Designing a minibinder against a bacterial phospholipase/carboxylesterase/thioesterase domain

The target is a bacterial protein containing a phospholipase/carboxylesterase/thioesterase domain. The site spans strands near its N terminus and the neighboring helices and loops. All structures and binding outcomes here are computed, and none has been tested by experiment.

Target sequence: MTIDDVKRSALVFSPSNPGDAKLALIFVFHGRGDDSGKFARAVKLHKDWKDAVVVYPRGLRIDTQPPMRGWQGRVGQYADRDLKFTDRLLQRLKTMFDVDPQKTYVAGFSNGGHFTFLLLKERTDSFVAFAVIGALQPDFQSEKSPRPFFFLFGRGEGTQYQDQWVDTVKALARHNQASGEQTDYEDCCTLLYPKPGGAMMVYGLYNAGHVWPNRGNERLLRFFTQASSDIRIAGSGKK

Starting binder, 73 residues: MKEYNFFSEKTREKMKEILRKEFPDESDEEVEEMIEELKKIFEEFNIDNPPYDPGYRLYFISDNVPILITAPR

The binder's second strand pairs with the target's backbone at A10, V12 and S14. Its second helix lies across target L11, F13 and R41, and the loop before that helix faces target K7, R58 and R69. Each candidate is compared with the template, the best design so far, and mutations always refer to the binder.

The first candidate, I61H, is predicted to bind far more weakly. In the template, I61 makes a backbone hydrogen bond to target A10 and rests against V12, R92 and M96. Histidine yields no reliable pose, probably because a polar ring suits this largely greasy patch poorly.

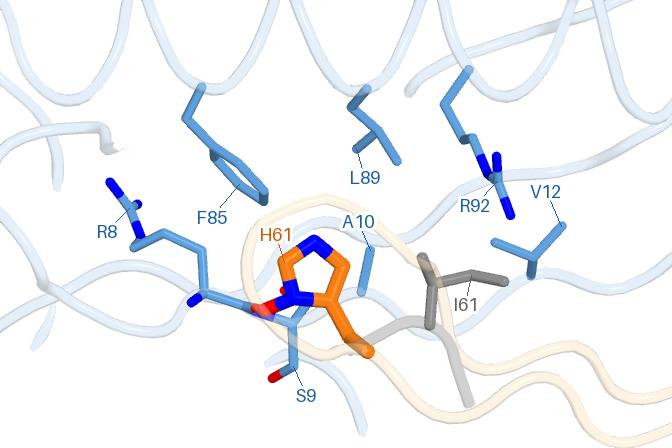
I61H near target A10, V12, L89 and R92, with the old side chain gray, the new one orange and target residues blue. Throughout, dashed lines are the polar contacts of just the one model drawn; the description keeps to bonds found in a majority of the models.

E44D leaves predicted binding about the same. The glutamate, on the second helix, forms salt bridges with target R41 and K44, while the shorter aspartate reaches only K44. This link to R41 seems dispensable, and the template keeps E44.

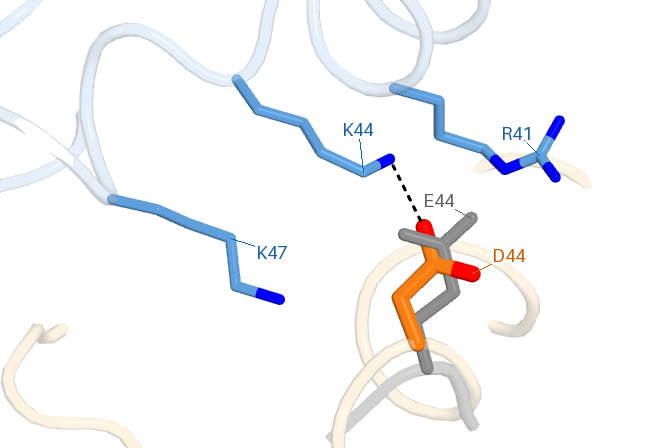
E44D beside target R41, K44 and K47.

E26Y/E37D is predicted to bind more tightly and becomes the template. In the loop, position 26 trades salt bridges with target R58 and R69 for a hydrogen bond to S9 and contact with R58. On the helix, D37 retains the salt bridge to target R41 and adds a hydrogen bond to the K38 backbone, though it sits near the like charge of D35. The mutations arrive together, so neither can take the credit.

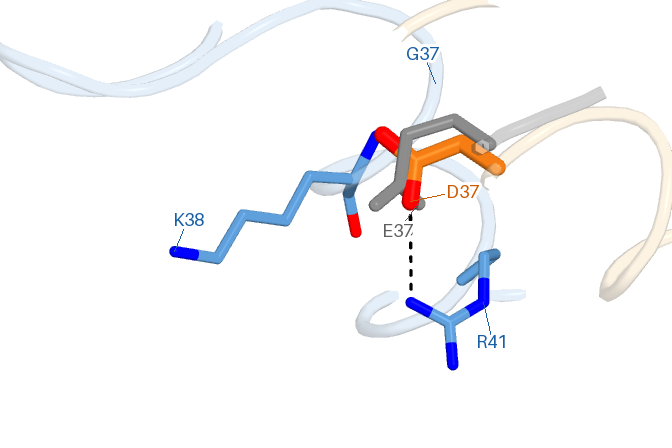
The E37D mutation beside target G37, K38 and R41.

With Y26D, the model predicts tighter binding, and the aspartate is carried forward. It gives up tyrosine's contact with target S9 and restores the salt bridges to R58 and R69. Meanwhile binder E30 loses its bridge to R58, and binder D37 is no longer close to target D35. A short acid plausibly suits this arginine cluster better than a ring does.

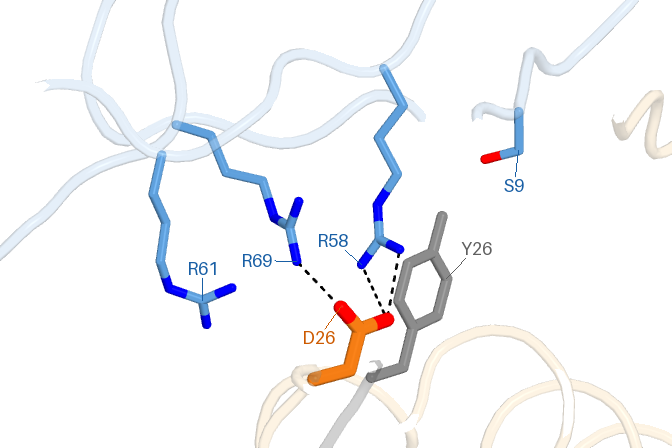
Y26D among target S9, R58, R61 and R69.

F23Y makes no real difference to predicted binding, so F23 stays. Both rings lie along target K7, R8 and S9 from the binder's loop. The hydroxyl adds a hydrogen bond to the R8 backbone, but a new bond may gain little when its partners could otherwise bond to water.

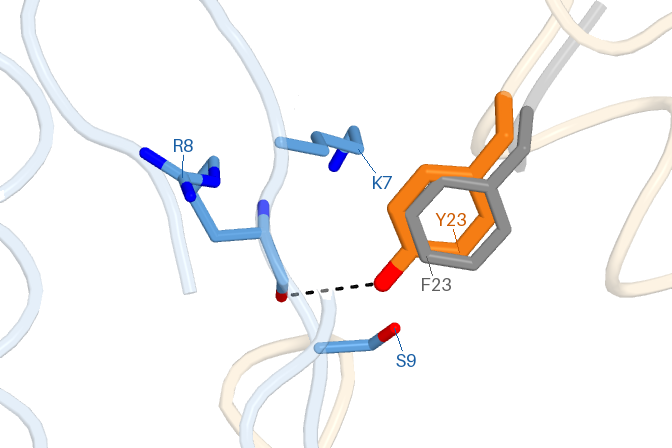
F23Y beside target K7, R8 and S9.

E22D is predicted to bind more tightly and joins the template. On the first helix, glutamate only grazes target K7, whereas aspartate settles against it and forms a salt bridge. The shorter chain may place its charge better, although contacts also shift elsewhere, with binder I61 gaining one to target R92.

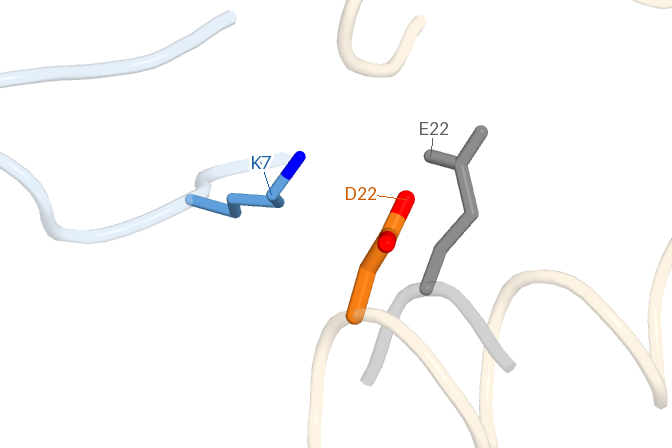
E22D beside target K7.

For S62L, the prediction is weaker binding. Just past the binder's strand, the backbone of S62 hydrogen-bonds to target M1 and R92. Leucine loses those bonds and merely brushes R8 and S9, while neighboring binder D63 loses its salt bridge to target K7. The bulkier side chain appears to rearrange the loop, and serine is retained.

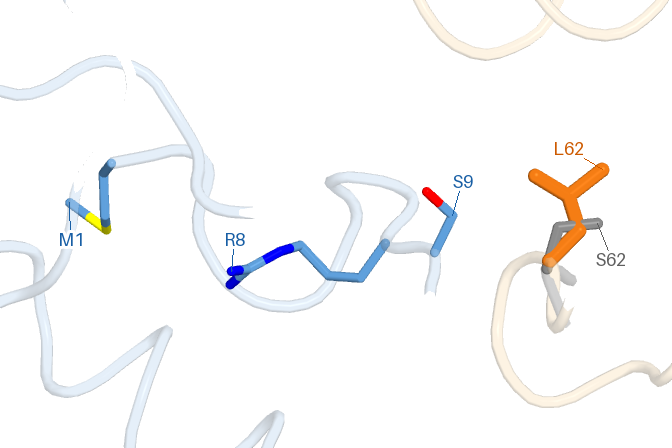
S62L near target M1, R8 and S9.

F23N is expected to bind much more weakly. Asparagine abandons the ring's contacts with target K7, R8 and S9 and hydrogen-bonds to R58 instead. Since tyrosine is tolerated here, the broad aromatic surface is probably what matters.

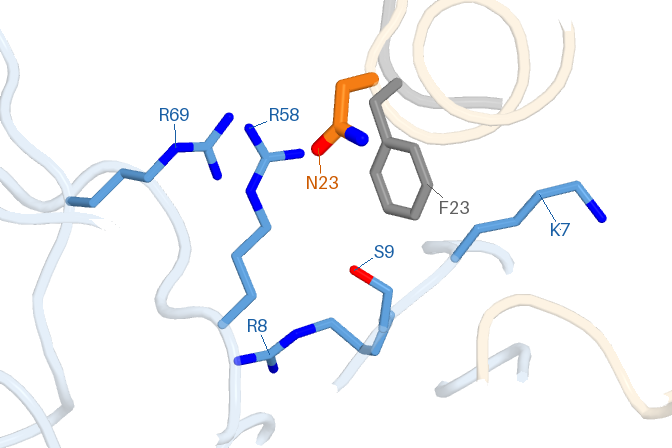
F23N with target K7, R8, S9, R58 and R69.

L38I gives tighter predicted binding and enters the template. Both side chains reach from the second helix to target L11, and the only new contact is a distant hydrogen bond from binder D63 to the target's T2 backbone. Isoleucine may fit more snugly, but the contacts do not settle the reason.

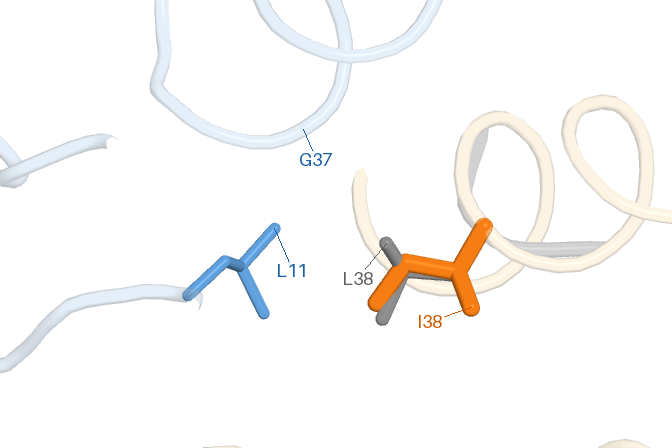
L38I beside target L11 and G37.

Y56Q is predicted to bind far more weakly. At the start of the binder's strand, tyrosine lies against target F13 and H46. Glutamine keeps the backbone hydrogen bond to S16, bonds to the H46 backbone and touches K50, but leaves F13. These polar contacts apparently cannot replace the packing of a ring.

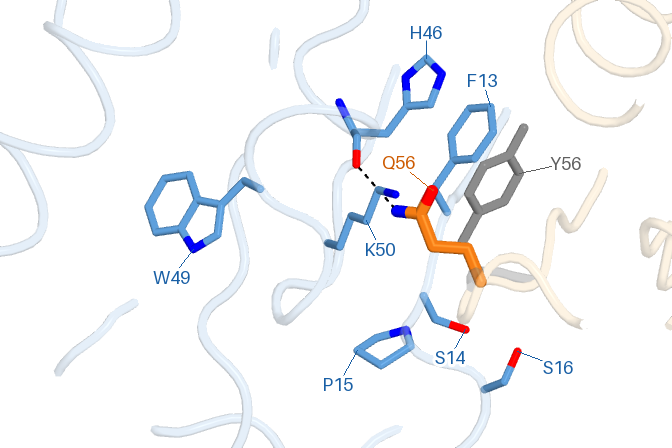
Y56Q among target F13, S16, H46 and K50.

With G55L, much weaker binding is predicted. This loop position keeps its backbone hydrogen bond to target S16, but binder D53 loses its own bond to that serine, and the contacts from binder D26 and I61 to target R61 and R92 disappear. Glycine allows backbone angles that strain other residues, so it may be needed for the turn into the strand.

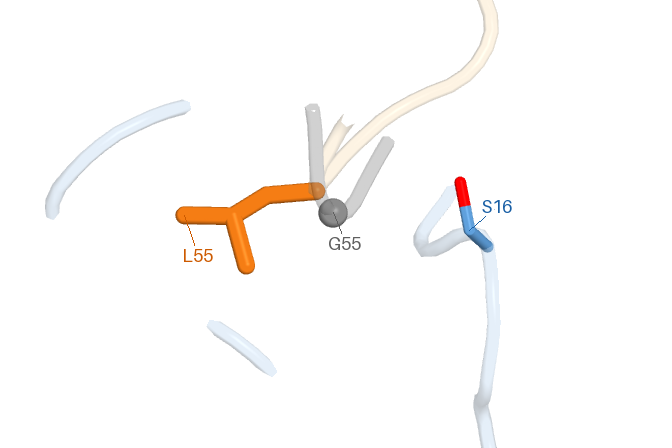
G55L beside target S16.

D26R is predicted to bind far more weakly. In the current template, the aspartate forms salt bridges with target R58, R61 and R69, while the arginine variant has no dependable pose. Repulsion within this positive cluster is the likely cause.

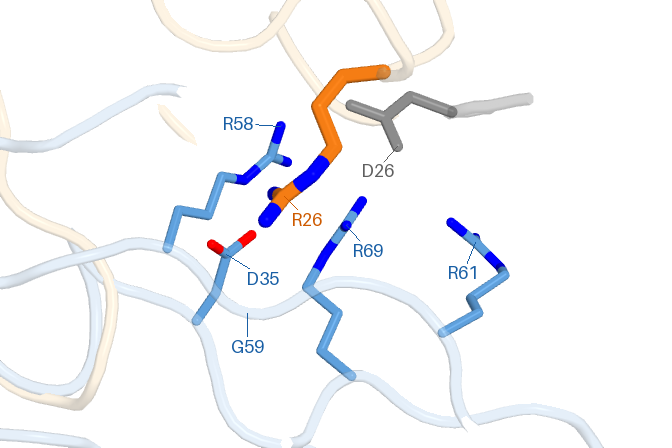
D26R near target R58, R61 and R69, with the variant laid onto the earlier design's pose.

The pair G55L/Y56Q also comes out much weaker in predicted binding. Neither position holds a consistent contact, so their bonds to target S16 and the ring's packing against F13 and H46 are gone. Binder F45 now meets target F13, evidently without compensating. Each mutation is unfavorable alone, and neither rescues the other.

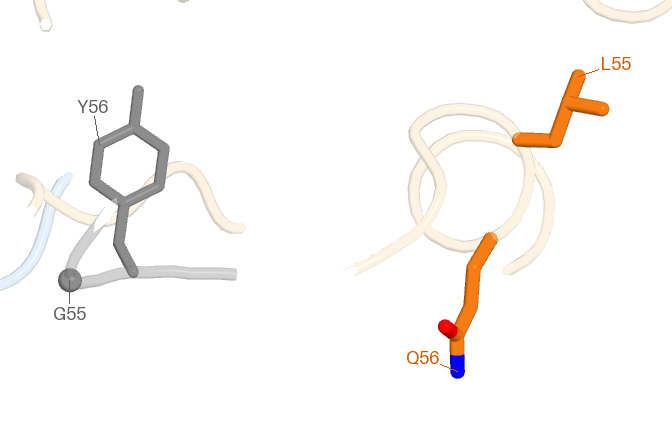
G55L/Y56Q, with the old binder laid onto the new pose.

M34Q is predicted to bind about as tightly as the template, which keeps its methionine. On the second helix, packing against target R58 gives way to a hydrogen bond with it. Arginine offers both a hydrocarbon stem and a polar tip, which may explain why either partner serves.

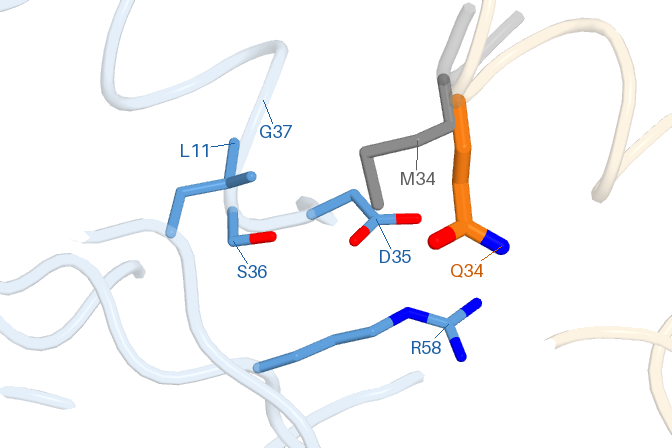
M34Q near target L11, D35 and R58.

Y59L leads to weaker predicted binding and is not kept. Both strand residues make a backbone hydrogen bond to target V12 and touch F97, so the local contacts do not explain the difference. Leucine may cover F97 less fully, and farther away binder D26 and D63 lose salt bridges to target R61 and K7.

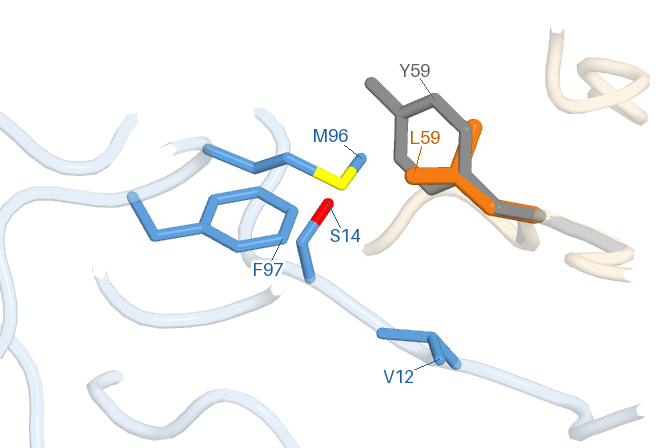
Y59L beside target V12, S14, M96 and F97.

The best design carries E22D/E26D/E37D/L38I. It has a confidently modelled interface and is predicted to bind far more tightly than the starting binder.

Final sequence: MKEYNFFSEKTREKMKEILRKDFPDDSDEEVEEMIEDIKKIFEEFNIDNPPYDPGYRLYFISDNVPILITAPR

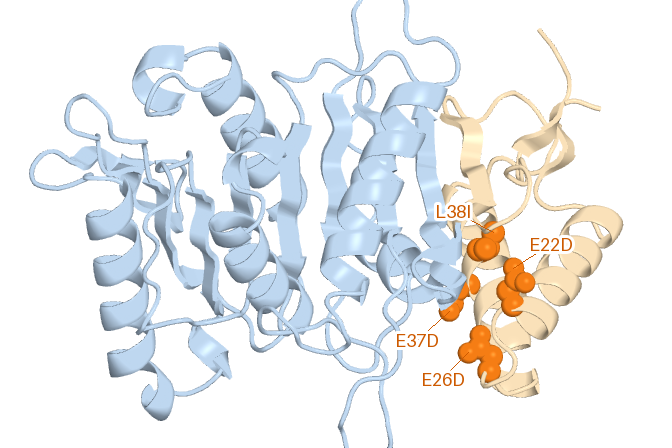
The final complex, with the target pale blue, the binder pale orange and side chains that differ from the start as orange spheres.

The predictions favor a binder that pairs a strand with the target's backbone and covers the adjacent hydrophobic surface. On the binder, that means a ring at 56 for target F13 and H46, tyrosine over leucine at 59 for F97, and isoleucine at 61 for V12 and M96. Isoleucine is also preferred at 38, against target L11, and an aromatic residue at 23, along K7 to S9.

Around this core, the predictions favor acids facing the target's positive charges: aspartate at binder 26 for R58, R61 and R69, and at 22 near K7, although the final model shows only packing there. Binder D37 pairs with target R41, but its separate contribution is untested. Positions 34 and 44 tolerate the alternatives tried. The changes to avoid are a positive charge at 26, nonaromatic polar residues at 23 or 56, histidine at 61, and bulky replacements for G55 and S62 at either end of the binder's strand.